Scientist: The target is a DUF3906 domain-containing protein from Bacillaceae: MNTYRIQMNCGQIAYLCDFFSQYEDEQIQTVLLSANRVQAVFEAKTPLDIEEAVKHLKQVFQLSKFGPGLYFTIKNM

The starting binder is an antibody Fv: VH: EVQLVQSGAEVKKPGASVKVSCKASGYTFIFSFIYWVRQAPGQGLEWIGEILPLNRSTNFNEKFKSRATLTVDTSTSTAYLELSSLRSEDTAVYYCARLSPDHYWGQGTLVTVSS VL: DIQMTQSPSSLSASVGDRVTITCKASQNVNNALAWFQQKPGKAPKGLIRSATILQSGVPSRFSGSGSGTDFTLTISSLQPEDFATYYCQQEYGGSITFGQGTKVEIK

This is the structural model for those sequences.
Amino acid sequence: MNTYRIQMNCGQIAYLCDFFSQYEDEQIQTVLLSANRVQAVFEAKTPLDIEEAVKHLKQVFQLSKFGPGLYFTIKNM
Amino acid sequence: EVQLVQSGAEVKKPGASVKVSCKASGYTFIFSFIYWVRQAPGQGLEWIGEILPLNRSTNFNEKFKSRATLTVDTSTSTAYLELSSLRSEDTAVYYCARLSPDHYWGQGTLVTVSS
Amino acid sequence: DIQMTQSPSSLSASVGDRVTITCKASQNVNNALAWFQQKPGKAPKGLIRSATILQSGVPSRFSGSGSGTDFTLTISSLQPEDFATYYCQQEYGGSITFGQGTKVEIK
Repeated sequence: MNTYRIQMNCGQIAYLCDFFSQYEDEQIQTVLLSANRVQAVFEAKTPLDIEEAVKHLKQVFQLSKFGPGLYFTIKNM
Repeated sequence: EVQLVQSGAEVKKPGASVKVSCKASGYTFIFSFIYWVRQAPGQGLEWIGEILPLNRSTNFNEKFKSRATLTVDTSTSTAYLELSSLRSEDTAVYYCARLSPDHYWGQGTLVTVSS
Repeated sequence: DIQMTQSPSSLSASVGDRVTITCKASQNVNNALAWFQQKPGKAPKGLIRSATILQSGVPSRFSGSGSGTDFTLTISSLQPEDFATYYCQQEYGGSITFGQGTKVEIK
């Protein structure tokens, strides 16, 4: 089990905060640590390595009702 | 069901302060921004600022930055706007809102500033 | 500050008409543009987010288009209940500004 700090950037950061603040699925669990106008930091707990974790987070967000129409980035800190 | 319920109408004199409350329910309060917007009679909407209850991070319209204070009480899931040094042009309906991905608005609080 | 300018300020139209309201941003806001409807004495109601995404429960006669600086709200067949004031709102970069509003009156 790995713990990562994940930085997300979006001009509409509230969408990412609302989706990932207490997100959990079979692969990953995220908790919101902080945010400002365009940036949020999450703690992620997952058996995935960092590259697969970031890929998974991008995919689940994009497929949710939150993701369409947003431009965002997700990266390891 | 997401709900935002605001405190009742206020009448204030110039130079006073007002504190409007916004009680949230139906979601996890600390993880979503609360926005504050006002509307003077017969006028358009004006953004005042926003707060994330989790870390109390705030962002303000520059016009209000020196006079507006945004706070939260996480034990009651309530957000507050305090506006100081009131003037007659501050007469407006004040709204709290949550704006992602769906929009939820409080019912509004009329603040009247008159001598 | 990003200025949002709506056109027209008001219009009168008949039931069944196609209504078009425009919104111009003073600088690029990508697709971070929302449209709201407000009836007298009521809180605003969200119609469109991210320039083109229809909010839940909003009739399909409403649509949004545009990106960058030029945006349009279209009502394909105006209904009596569409009498209201319409606002655009940008939310790019953590600031929020509204257009001045467009009042739609039904003849």

Where do they meet?

Colleague: VH covers the target's helix around Ala14 and Asp18 and the stretch from Leu32 to Arg37. VL meets target Gln12 and the loop from Lys65 to Tyr71. Numbering is sequential along each chain, and residues without a VH or VL label are the target's. All structures and outcomes here are computed predictions, with no binding measurements behind them.

Scientist: VH Glu50, in CDR-H2, only grazes Arg37. Is VH Glu50→Asp likely to harm binding?

Colleague: No, it is predicted to help, and this mutant becomes the working design. The aspartate forms a salt bridge with Arg37, which also gains packing against VH Phe33 and VH Tyr35 and a hydrogen bond to the VL Gly94 backbone. The shorter acid probably leaves the arginine room to settle.

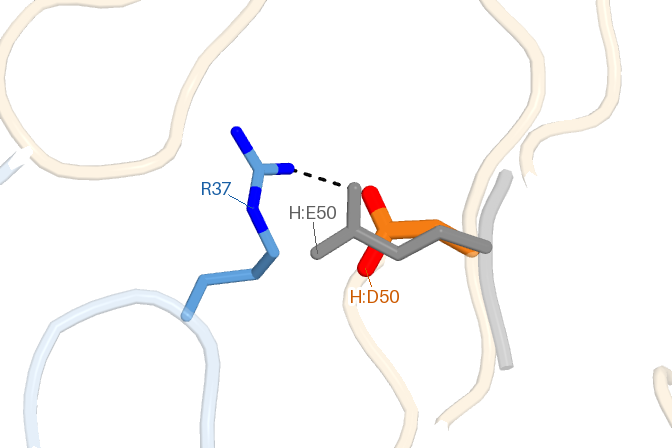
VH Glu50→Asp beside Arg37, with the old side chain gray, the new one orange and the target blue. These views use one predicted model apiece and draw its polar contacts as dashes; the text follows the consensus of the predictions, so the two can differ.

Scientist: VL Glu91, in CDR-L3, rests against Gln12. Does VL Glu91→Tyr leave binding intact?

Colleague: No, predicted binding is severely impaired. No reliable pose emerges, so I can only suspect the ring's bulk or the lost charge.

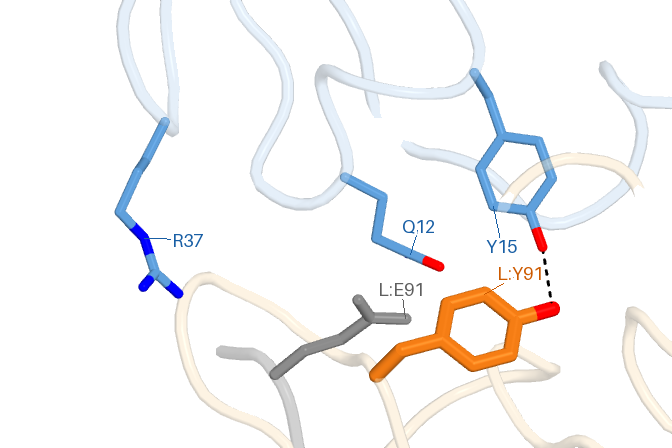
VL Glu91→Tyr with target Gln12, Tyr15 and Arg37.

Scientist: VH Ser100, in CDR-H3, lies against Ala14 and Tyr15, hydrogen bonding to Asp18 and the Ala14 backbone. How does binding shift, if at all, with VH Ser100→Arg?

Colleague: Sharply downward, in the prediction. The binder's placement becomes uncertain, plausibly because arginine cannot fit so close to the helix.

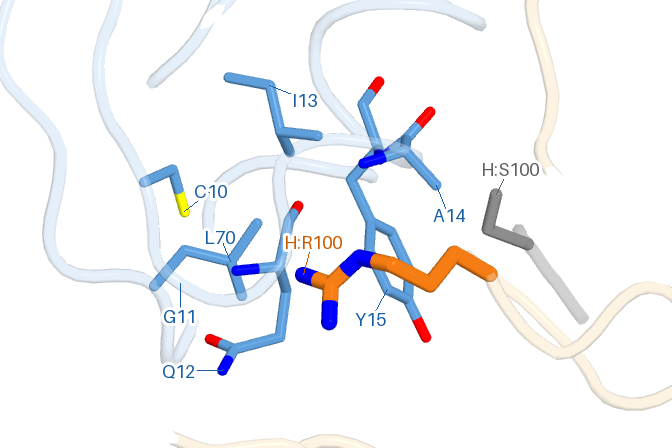
VH Ser100→Arg laid onto the earlier pose, near target Gln12, Ala14 and Tyr15.

Scientist: If VH Ser100→Lys replaced that same serine, would the complex be more or less stable?

Colleague: Less stable, as modelled. Lysine still touches Ala14 and Tyr15 but loses the serine's hydrogen bonds, and VH Ser32 lets go of Asp18. A positive charge apparently cannot replace a small, well-placed hydroxyl.

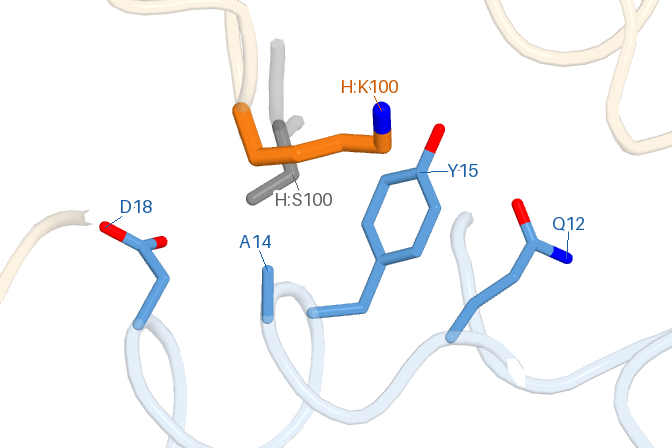
VH Ser100→Lys with target Ala14, Tyr15 and Asp18.

Scientist: VH Asp50 pairs with Arg37. Is VH Asp50→Gln likely to be harmful?

Colleague: Yes, it is predicted to be very harmful. Glutamine makes no lasting target contact, and VH Phe33 and VH Tyr35 lose Arg37. Taken with the original glutamate, this suggests that both charge and short reach matter.

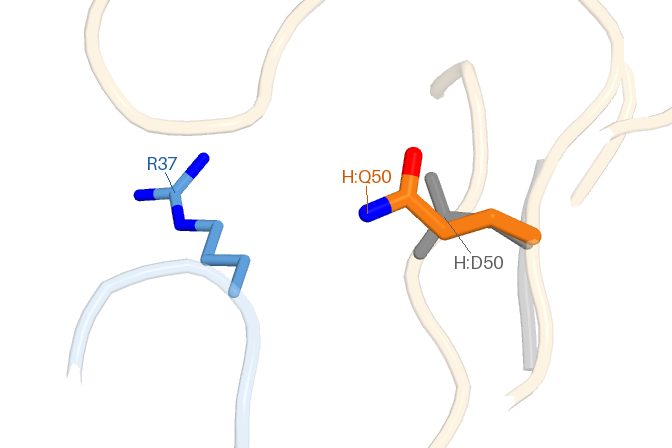
VH Asp50→Gln beside target Arg37.

Scientist: VL Asn30, in CDR-L1, has no stable target contact in the working design. Does VL Asn30→Tyr preserve binding?

Colleague: No, it weakens predicted binding. Tyrosine finds no steady partner either. Elsewhere, VL Ile53 gains Phe66 while VL Asn31 loses Tyr71, among other shifts that don't clearly explain the result.

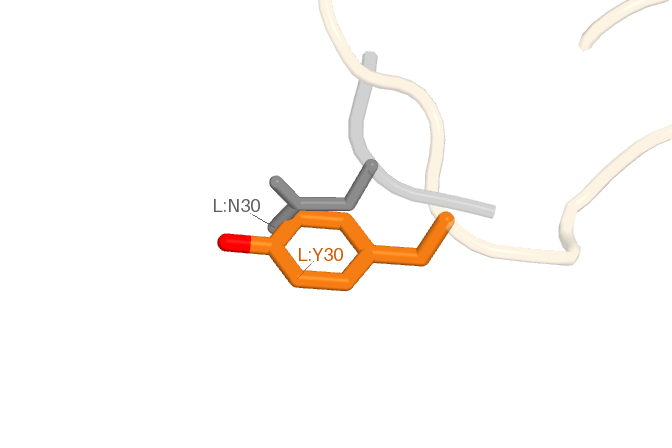
VL Asn30→Tyr, with no target residue close enough to draw.

Scientist: VH Leu99, in CDR-H3, just brushes Tyr15. Can you tell me how binding shifts with VH Leu99→Asp?

Colleague: It is predicted to fall steeply, leaving no dependable pose. The leucine may support the loop's shape in a way that a short, charged residue cannot.

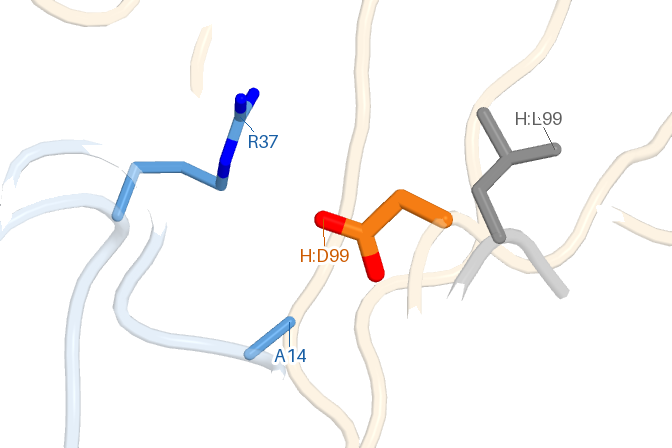
VH Leu99→Asp laid onto the earlier pose, near target Ala14 and Arg37.

Scientist: VH Phe31, in CDR-H1, covers Ser21, Gln22 and Leu32. Would VH Phe31→Val make the complex more or less stable?

Colleague: Much less stable, by prediction. Valine keeps Ser21 and Leu32 but misses Gln22. Spanning this patch probably takes the broad ring.

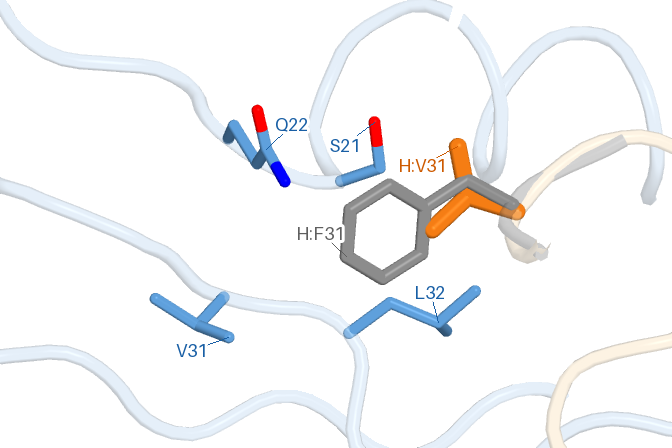
VH Phe31→Val with target Ser21, Gln22 and Leu32.

Scientist: Its neighbour VH Ser32 hydrogen bonds to Asp18. Is VH Ser32→Ala likely to hurt?

Colleague: Yes, weaker binding is expected. Alanine cannot make that bond, and VH Ser100 loses its own bond to Asp18, suggesting that the serines work as a network.

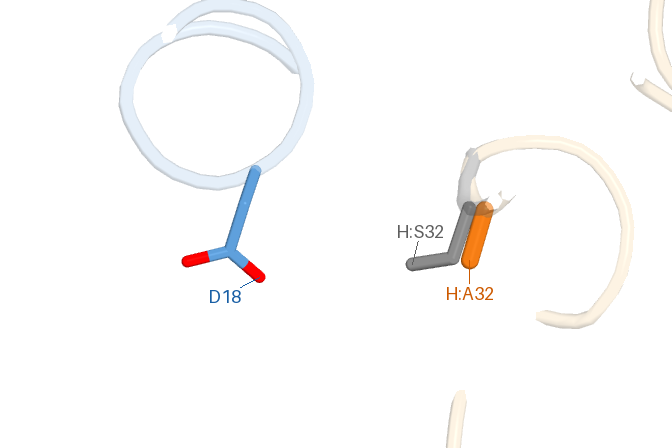
VH Ser32→Ala beside target Asp18.

Scientist: VH Phe33, also in CDR-H1, nestles among Ile13, Ala14, Asn36 and Arg37. Does VH Phe33→Tyr leave binding intact?

Colleague: No, computed binding suffers badly, and the mutant has no convincing placement. The added hydroxyl may lack room or a hydrogen-bond partner.

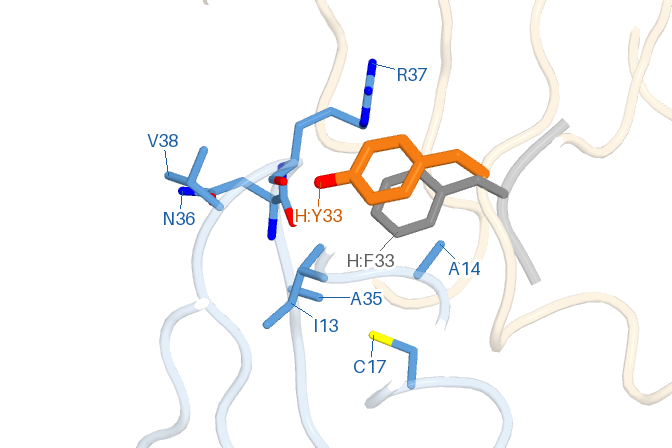
VH Phe33→Tyr laid onto the earlier pose, among target Ile13, Ala14, Asn36 and Arg37.

Scientist: VH Asn55, in CDR-H2, touches Ser34 and hydrogen bonds to the Ala35 backbone. Which way, if any, does VH Asn55→Asp move binding?

Colleague: Far downward, as predicted. Aspartate keeps those contacts, yet VH Phe33 loses Asn36 and Arg37, and VH Tyr35 loses Arg37. The new charge may disturb the arginine's seating, though the local contacts don't show why.

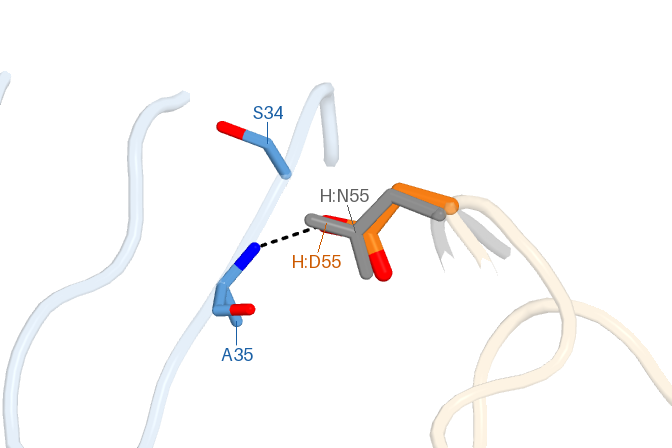
VH Asn55→Asp with target Ser34 and Ala35.

Scientist: Back at VH Leu99, with its faint touch on Tyr15, would VH Leu99→Ala give a more or less stable complex?

Colleague: A far less stable one is predicted, with no trustworthy pose. Alanine is uncharged, so the likely problem it shares with aspartate is lost hydrophobic bulk within the antibody.

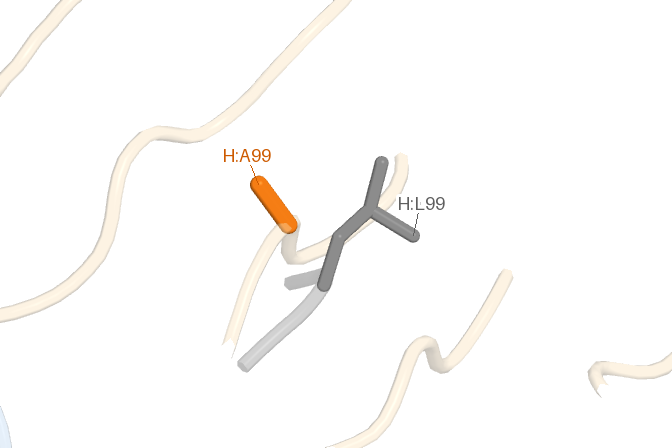
VH Leu99→Ala laid onto the earlier pose, with no target residue close enough to draw.

Scientist: Is VL Glu91→Leu, at the Gln12 contact, likely to harm binding?

Colleague: Yes, greatly, according to the prediction, and the pose is unresolved. Since leucine and tyrosine both fare badly, the carboxylate probably matters, perhaps by complementing nearby Arg37.

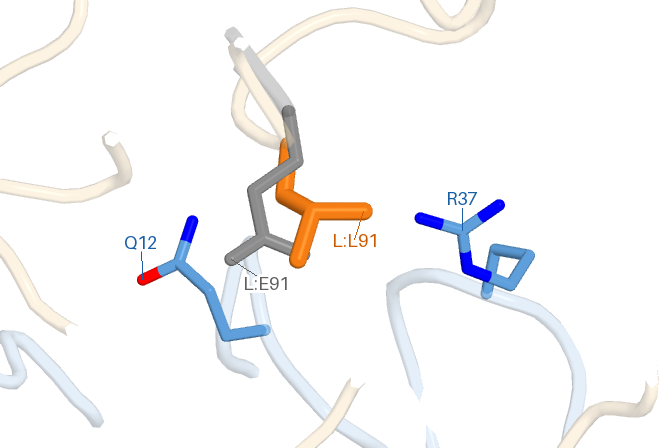
VL Glu91→Leu with target Gln12 and Arg37.

Scientist: VH Ser57, in CDR-H2, hydrogen bonds to the Ala35 backbone. Does binding hold with VH Ser57→Arg?

Colleague: No, modelled binding is much poorer, with no settled arrangement. Arginine probably sacrifices that short-range bond and may repel Arg37.

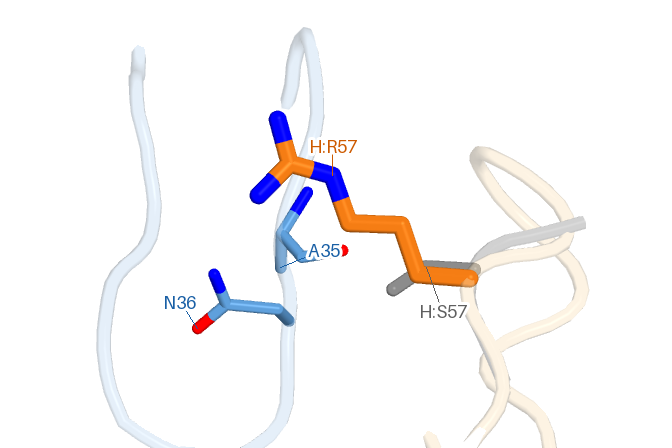
VH Ser57→Arg laid onto the earlier pose, near target Ala35 and Asn36.

Scientist: VH Ser32 offers its hydroxyl to Asp18. How does binding shift, if at all, with VH Ser32→Thr?

Colleague: The predicted shift is downward. Threonine hardly reaches Asp18, and VH Arg98 loses its salt bridge to that residue. The extra methyl seems to upset the network's geometry.

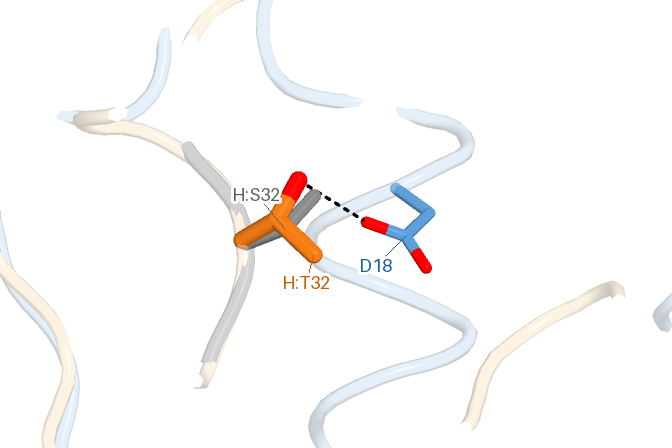
VH Ser32→Thr beside target Asp18.

Scientist: VH Pro101, in CDR-H3, sits against Tyr15, Asp18 and Phe66. With VH Pro101→Met, would the complex be more or less stable?

Colleague: More stable, as computed, so this mutant becomes the working design. Methionine lies against Lys65 and Phe66, giving up the proline's helix contacts, and VH Ser100 loses its packing with Tyr15. The longer, flexible side chain may fit the target's loop better.

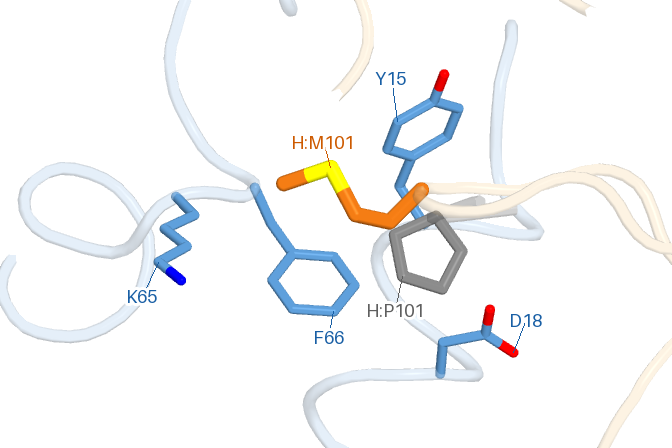
VH Pro101→Met with target Tyr15, Asp18, Lys65 and Phe66.

Scientist: VL Gly93, in CDR-L3, skims Val38. Is VL Gly93→Tyr likely to be harmful?

Colleague: No, it is predicted to be about neutral, and it isn't kept. Tyrosine does lean on Val38, but that contact apparently brings little net benefit.

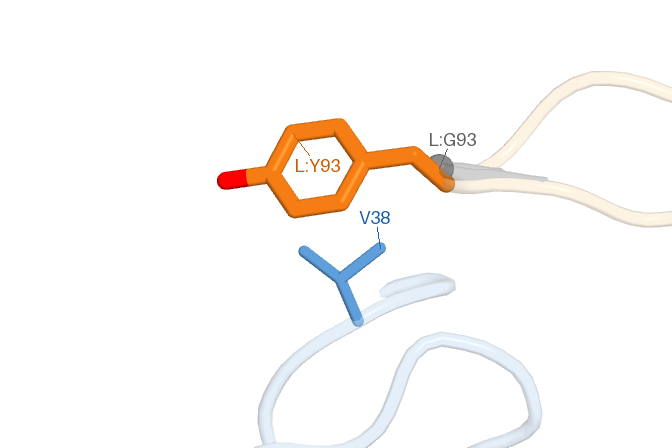
VL Gly93→Tyr beside target Val38.

Scientist: Which design comes out best overall?

Colleague: The one carrying VH Glu50→Asp/VH Pro101→Met. It is predicted to bind far better than the start, with a confidently modelled interface: VH: EVQLVQSGAEVKKPGASVKVSCKASGYTFIFSFIYWVRQAPGQGLEWIGDILPLNRSTNFNEKFKSRATLTVDTSTSTAYLELSSLRSEDTAVYYCARLSMDHYWGQGTLVTVSS VL: DIQMTQSPSSLSASVGDRVTITCKASQNVNNALAWFQQKPGKAPKGLIRSATILQSGVPSRFSGSGSGTDFTLTISSLQPEDFATYYCQQEYGGSITFGQGTKVEIK

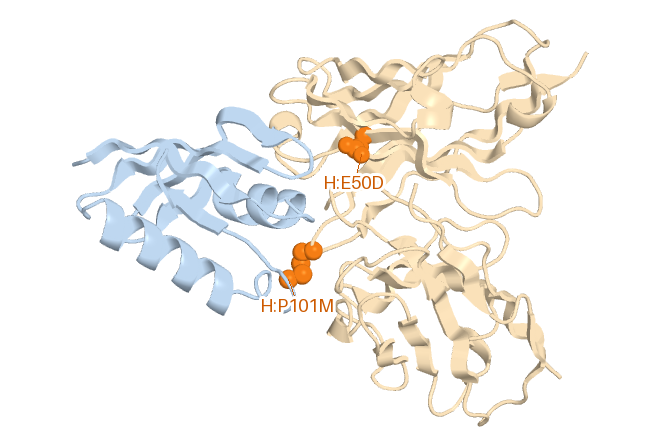
The final complex, with the target pale blue, the binder pale orange, and VH Glu50→Asp/VH Pro101→Met as orange spheres.

Scientist: So what does this target want from a binder?

Colleague: The predictions favor a close fit around two charged target residues. Arg37 prefers a short acid, VH Asp50, with the plain ring of VH Phe33 alongside. Asp18 prefers the small hydroxyls of VH Ser32 and VH Ser100, plus a salt bridge from VH Arg98.

Around them, VH Phe31 and VH Met101 supply hydrophobic packing, while the neutral, polar VH Asn55 and VH Ser57 hold the Ala35 backbone. VL Asn31, VL Arg49 and VL Ser50 bond to the backbone between Lys65 and Gly69, though no mutant tests them.

The predictions argue against long, positive side chains at VH Ser57 or VH Ser100, an acid at VH Asn55, and even small additions to VH Ser32 or VH Phe33. They also favor keeping VH Leu99 and VL Glu91, which appear to matter much more than their sparse target contacts suggest.